Changing a minibinder against amicyanin, trial by trial

The target is amicyanin: MSISDFKFNPATLTVPVGTTVTWTNKDGEPHIIAAKDGSFHSPGMDTNATYSFTFTTAGSYDYICSIHPFMTGTVVVTK

The starting binder: SSPYNMSDAEFKRVLRPRLKDEFAEYGVARYMALLASGDEAKLEEYVQARLERHAPLYRAWARSQQ

Predicted complex (target, then binder):
Amino acid sequence: MSISDFKFNPATLTVPVGTTVTWTNKDGEPHIIAAKDGSFHSPGMDTNATYSFTFTTAGSYDYICSIHPFMTGTVVVTK
Amino acid sequence: SSPYNMSDAEFKRVLRPRLKDEFAEYGVARYMALLASGDEAKLEEYVQARLERHAPLYRAWARSQQ
Repeated sequence: MSISDFKFNPATLTVPVGTTVTWTNKDGEPHIIAAKDGSFHSPGMDTNATYSFTFTTAGSYDYICSIHPFMTGTVVVTK
Repeated sequence: SSPYNMSDAEFKRVLRPRLKDEFAEYGVARYMALLASGDEAKLEEYVQARLERHAPLYRAWARSQQ
């Protein structure tokens, strides 16, 4: 996945349980990956920083950038 | 009254400390390095550039949340 122009790309990603998802910040702005339910939270990500999280439980995980709360994304984890 | 009815200059003034608090809370590396350097002029220049790009998007989002 990538972060650019104040957007998560893709906005919705579907992966099976056990998948490690990696975000790369391609934006010139700092960003954060923060799950709305609190299950994952990155540190501040400068340009070209990466953050990874392994999804071990099926479900739908909505997340935002805490710095830019208008930036939203979803990871759908399937069994 | 709502901060989202202010002038653009007032909105940026209100948003600026919030951005600085977020950058510090989440350890944004360039912000933290500028803080550590003690170069206040460069720190404020960095924050201002982020504010100029951030504010119109955040203001539009905030108005959509009524």

Every structure and outcome here comes from computation, and none has been measured in an experiment.

Trial 1 makes L19F and F23Y in the binder's first helix. The starting design has no reliable placement on the target, so the old residues' contacts are unknown. The result is predicted to bind more loosely than the start. It cannot be placed either, leaving no contacts to explain the loss.

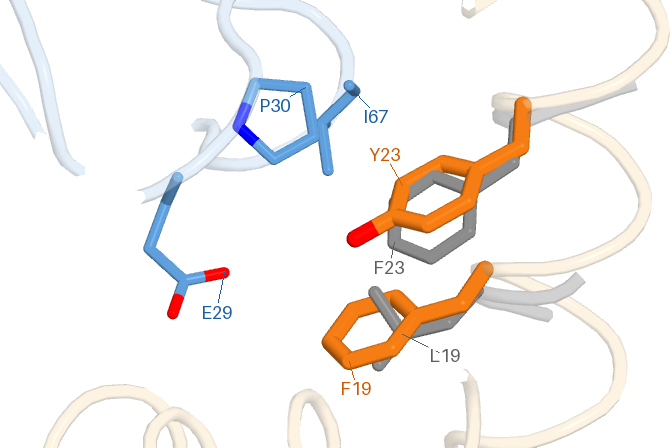
L19F and F23Y near target E29, P30 and I67, with old side chains in gray, new ones in orange and target residues in blue. Each close-up shows one of several predicted models, with close polar atoms joined by dashes; the description keeps to bonds found in a majority of the models.

Trial 2 makes R30K in the binder's second helix, again with no known contacts. Predicted affinity stays about level, and the starting design is retained. Lysine preserves the positive charge, and the binder's position remains uncertain.

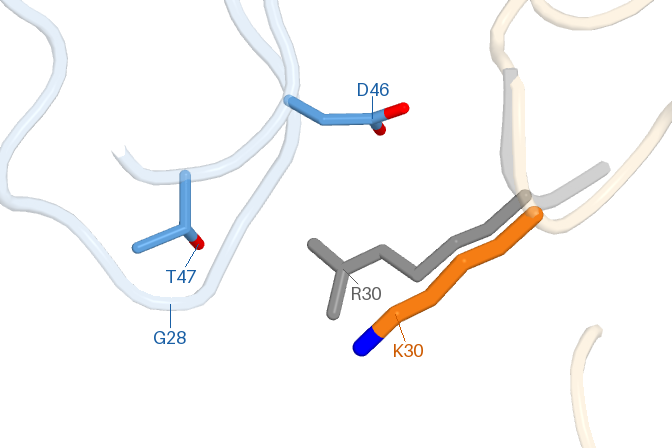
R30K with target G28, D46 and T47.

Trial 3 combines R30N with Y58Q in the binder's third helix, where partners are also unknown. With both present, the binder's hold is expected to loosen. A charge and an aromatic ring are gone, but without a dependable structure neither loss can be blamed.

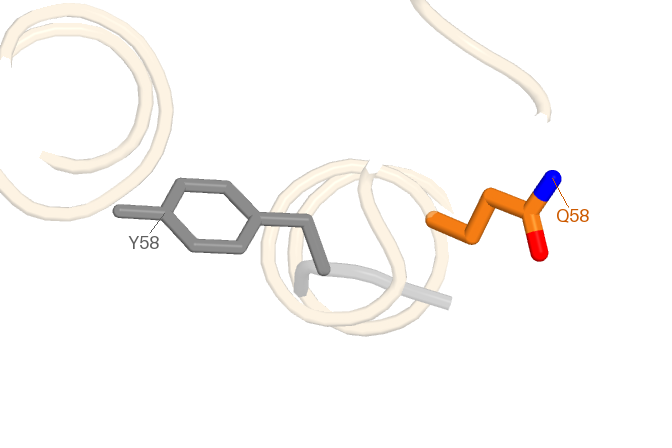
Y58Q, with the old binder laid onto the new pose and no target residue near enough to draw.

Trial 4 replaces two arginines in that same unplaced helix, through R50K and R53M. The pair is predicted to reduce affinity, so the start remains the best design so far. The complex is still too uncertain to suggest why.

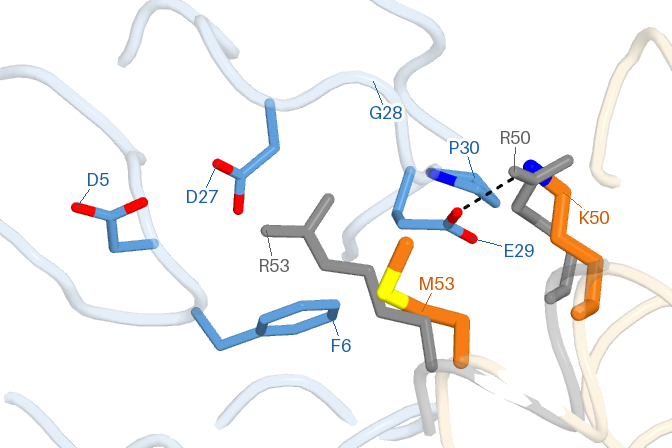
R50K and R53M with target F6, D27, E29 and P30.

Trial 5 makes H54A, replacing a third-helix histidine whose contacts are unknown. According to the prediction, this variant binds far better, and it becomes the best design so far. The binder now has a defined position, with A54 just grazing target F6, H68 and F70. Since alanine adds so little contact, the likely benefit is room: histidine may have kept the helix from settling against these rings.

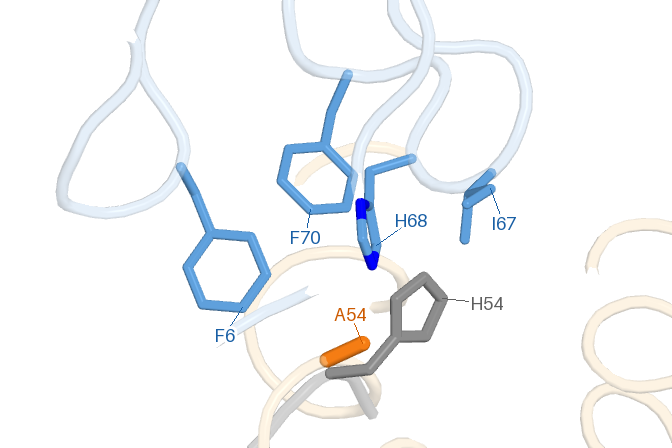
H54A with target F6, I67, H68 and F70.

Trial 6 adds L19G and Y58F to the H54A design. Binder L19 brushes target I67, while Y58 rests on target P69 and F70. Once both changes are introduced, the modelled interaction weakens greatly, and the binder loses its defined position. Glycine may destabilize the first helix, though this trial does not separate the changes.

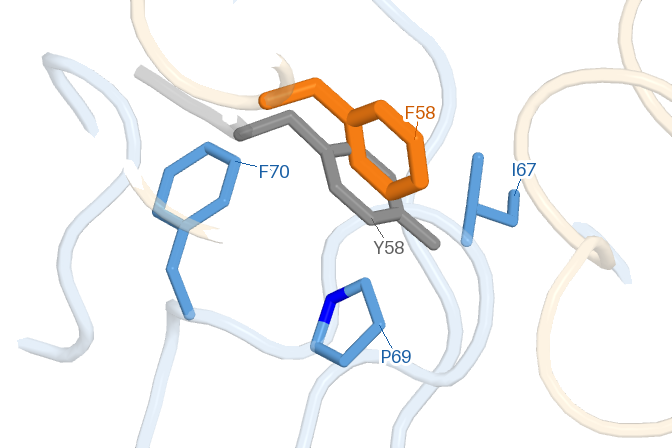
Y58F with target I67, P69 and F70.

Trial 7 makes E22I and R50M. Binder E22 hydrogen bonds to target S66 and lies against I67; binder R50 forms a salt bridge with target E29 and leans on P30. The result is a much looser predicted binder than the H54A design, with no trustworthy placement. Neither nonpolar replacement can reproduce those polar links, and either loss could matter.

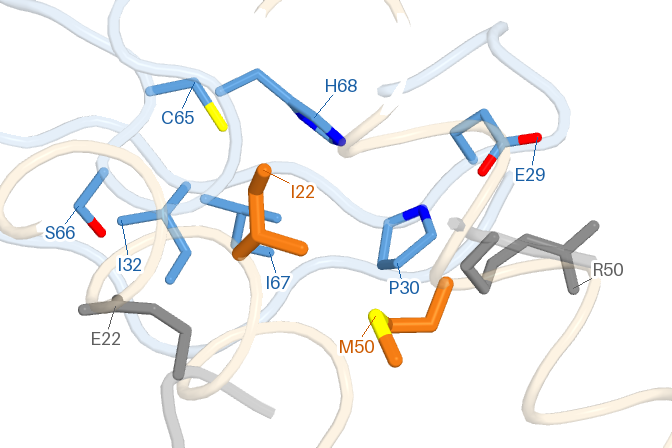
E22I and R50M, laid onto the earlier design's pose, with target E29, P30, S66 and I67.

Trial 8 makes L19F and Y58H, altering the leucine beside target I67 and the tyrosine on target P69 and F70. Predicted affinity falls sharply, and the binding position becomes uncertain. The smaller, more polar histidine may suit that hydrophobic patch poorly, but the added bulk at binder position 19 could also contribute.

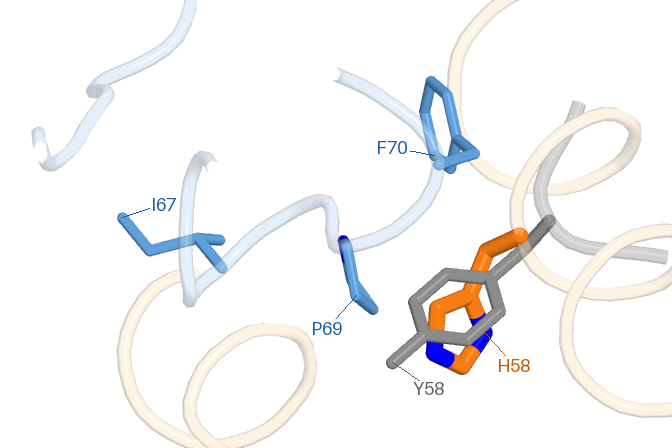
Y58H with target I67, P69 and F70.

Trial 9 pairs L19F with A54E. Both old residues make only light contact, L19 with target I67 and A54 with target F6, H68 and F70. With these changes, the hold is expected to loosen. F19 finds no lasting partner. E54 presses on target F6 and hydrogen bonds to H68, but sits near the negative E29. Elsewhere, binder E22 loses its bond to target S66. Charge repulsion may outweigh the new hydrogen bond, although A54E is not tested alone.

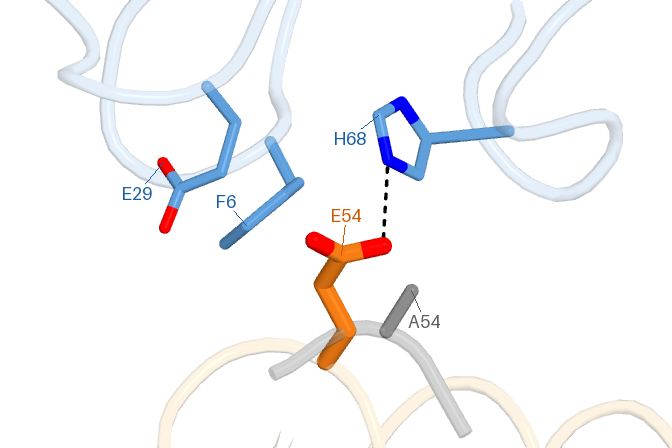
A54E with target F6, E29 and H68.

Trial 10 makes Y46S in the binder's third helix, where tyrosine only skims target P30 and D46. This change is predicted to reduce affinity greatly, and no reliable pose remains. Such faint contacts do not explain so large a loss; perhaps the ring supports the binder's own fold.

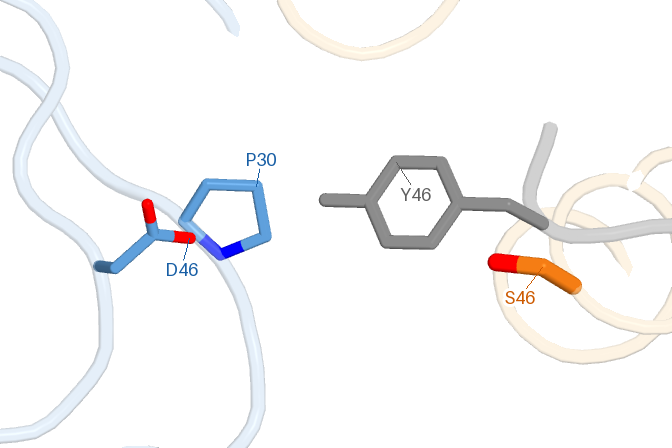
Y46S, laid onto the earlier design's pose, with target P30 and D46.

Trial 11 makes V28N and R53A. V28, in a binder loop, sits against target P30, while R53, in the third helix, lies on target F6 and forms a salt bridge with E29. The prediction has this variant binding worse than the H54A design. N28 hydrogen bonds to target D46 and the backbone of G44, but the backbone bonds from binder A29 and Y26 to those same residues disappear. A53 touches only target E29, with no salt bridge. The new bonds apparently fail to repay what is lost.

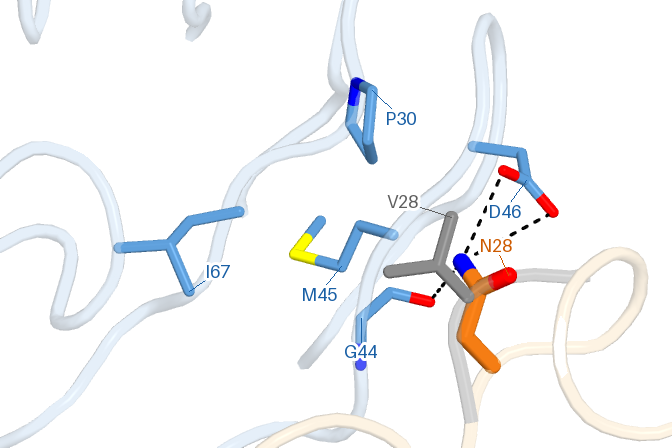
V28N with target P30, G44 and D46.

Trial 12 changes that arginine alone, making R53L beside target F6 and E29. With leucine in place, the computed interaction weakens. L53 still lies against both residues but cannot form the salt bridge, suggesting that this position needs a polar link to target E29 beyond simple contact.

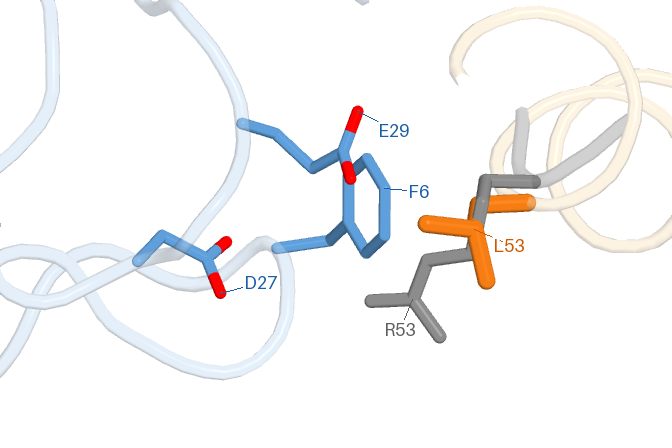
R53L with target F6, D27 and E29.

Trial 13 makes L19N and L57K. Binder L19 lightly meets target I67, and L57, in the third helix, nestles against target F6 and F70. The variant is predicted to bind far more loosely than the H54A design and cannot be placed with confidence. A charge probably fits badly against those aromatic rings, while asparagine may also unsettle the first helix.

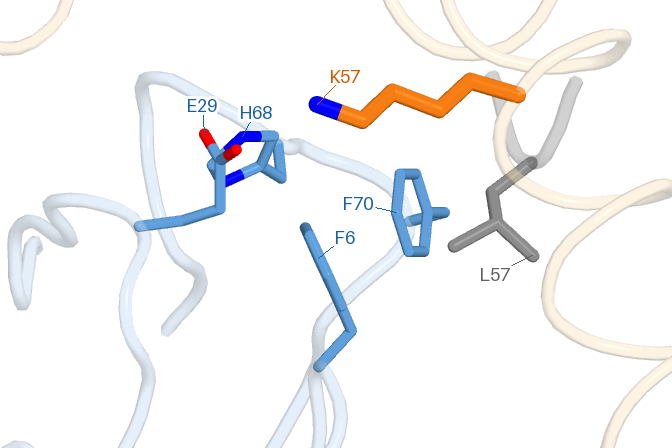
L57K with target F6, E29, H68 and F70.

Trial 14 makes E22Q and Y58F. Binder E22 touches target S66 and I67, hydrogen bonding to the serine, and Y58 covers target P69 and F70. Predicted affinity rises, and both changes join H54A in the best design so far. Q22 keeps only the contact with target I67, while F58 reaches target H68 as well as P69 and F70. Binder Y26 and A54 also settle against target S66 and F6, respectively. Shedding a charge and a hydroxyl may make this surface easier to bury, though neither change can take sole credit. Because Y58F is tolerated here, L19G looks the likelier cause of the loss in trial 6.

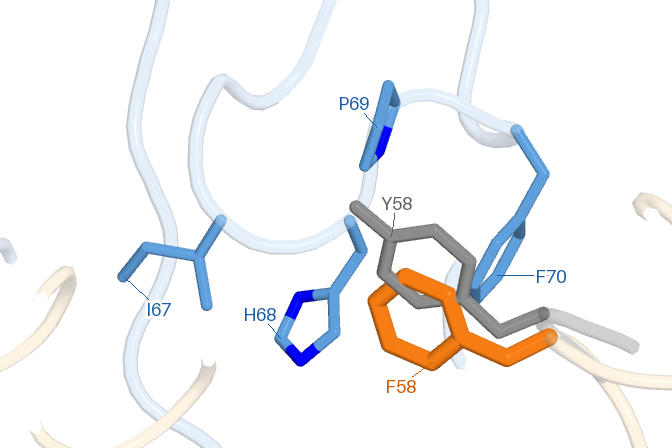
Y58F with target I67, H68, P69 and F70.

Trial 15 makes E25R and F58I. E25, in the binder's first helix, has no consistent target contact, whereas F58 lies across target H68, P69 and F70. With both changes, the hold is expected to tighten, and they are carried forward. R25 also lacks a steady partner, and I58 touches only target F70. Binder Q22 gains a hydrogen bond to target S66, while the packing just gained by binder Y26 and A54 recedes. These contacts do not clearly explain the improvement; a shift in seating or the altered surface charge might.

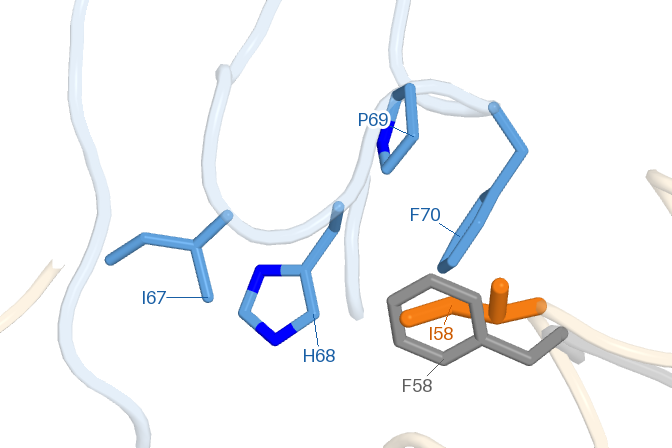
F58I with target I67, H68, P69 and F70.

Trial 16 makes F23L and V28A. Binder F23 fits against target P30 and I67, and V28 against target P30 and G44. According to the prediction, the variant binds far worse than the best design so far. L23 scarcely reaches its partners, A28 keeps only target G44, and binder Q22 loses its bond to target S66. Shrinking both side chains probably leaves a gap around target P30.

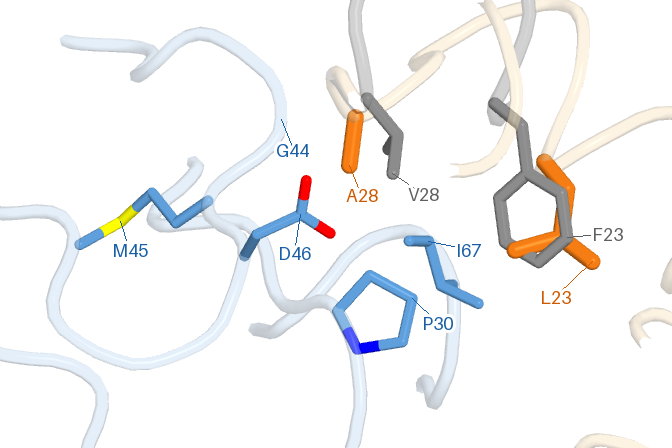
F23L and V28A with target P30, G44 and I67.

Trial 17 makes R53N, replacing the arginine that rests on target F6 and pairs with E29. The change is predicted to be roughly neutral for affinity and is not kept. N53 gives up target F6 but touches E29 and hydrogen bonds to it. Set beside the leucine result, this suggests that a polar link matters more here than bulk, and that it need not be charged.

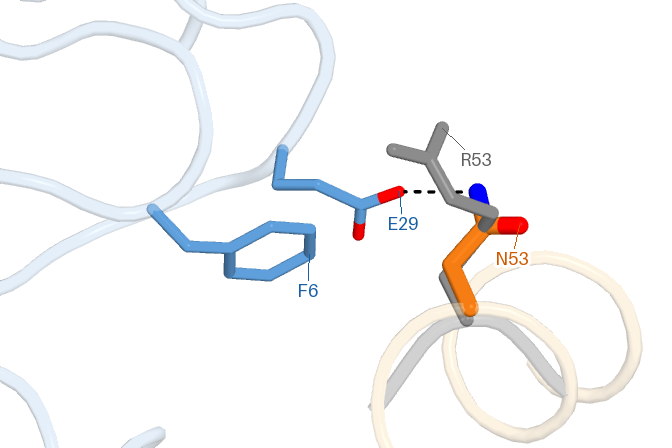
R53N with target F6 and E29.

Trial 18 makes F23L alone, removing the ring that lies on target P30 and I67. Once it is introduced, the modelled interaction weakens. Leucine only grazes both residues, so the ring likely fills this space better. The loss is milder than in trial 16, implying that V28A adds harm of its own there.

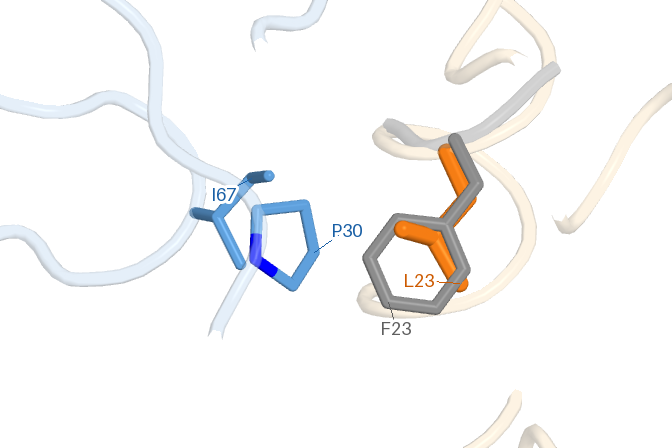
F23L with target P30 and I67.

The best design overall comes from trial 15 and differs from the start by E22Q, E25R, H54A and Y58I. It has a confidently modelled interface and is predicted to bind far better than the starting design.

Its sequence: SSPYNMSDAEFKRVLRPRLKDQFARYGVARYMALLASGDEAKLEEYVQARLERAAPLIRAWARSQQ

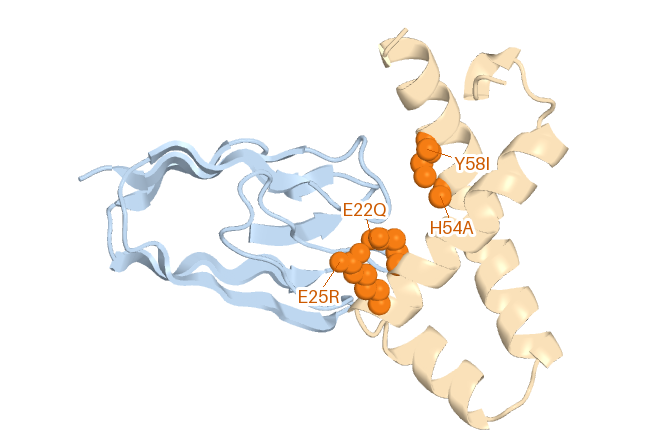
The whole final complex, with the target in pale blue, the binder in pale orange and side chains that differ from the start as orange spheres.

The predictions favor a binder that covers the hydrophobic residues in amicyanin's loops. Binder L57, I58 and W61 together cover target F6, P69 and F70, and position 58 need not be aromatic. Beside them, a small alanine does best of the residues tried at binder position 54. On the patch around target P30 and I67, the favored binder residues are a large phenylalanine at 23 and a valine at 28, with Y26 lying on nearby target I32 and H41.

Polar links surround this packing. Binder R50 forms a salt bridge with target E29, and position 53 does best with a side chain that also bonds to that glutamate, whether arginine or asparagine. Binder Q22 hydrogen bonds to target S66, and the binder's backbone bonds to target G44 through Y26 and to target D46 through A29 and R30.

The predictions argue against histidine at binder position 54, leucine at 23 or 53, and serine at 46, however little Y46 touches the target. Less certainly, since the evidence comes from paired changes, they also discourage an acid at 54, a charge at 57, nonpolar residues at 22 and 50, and replacing L19 or V28.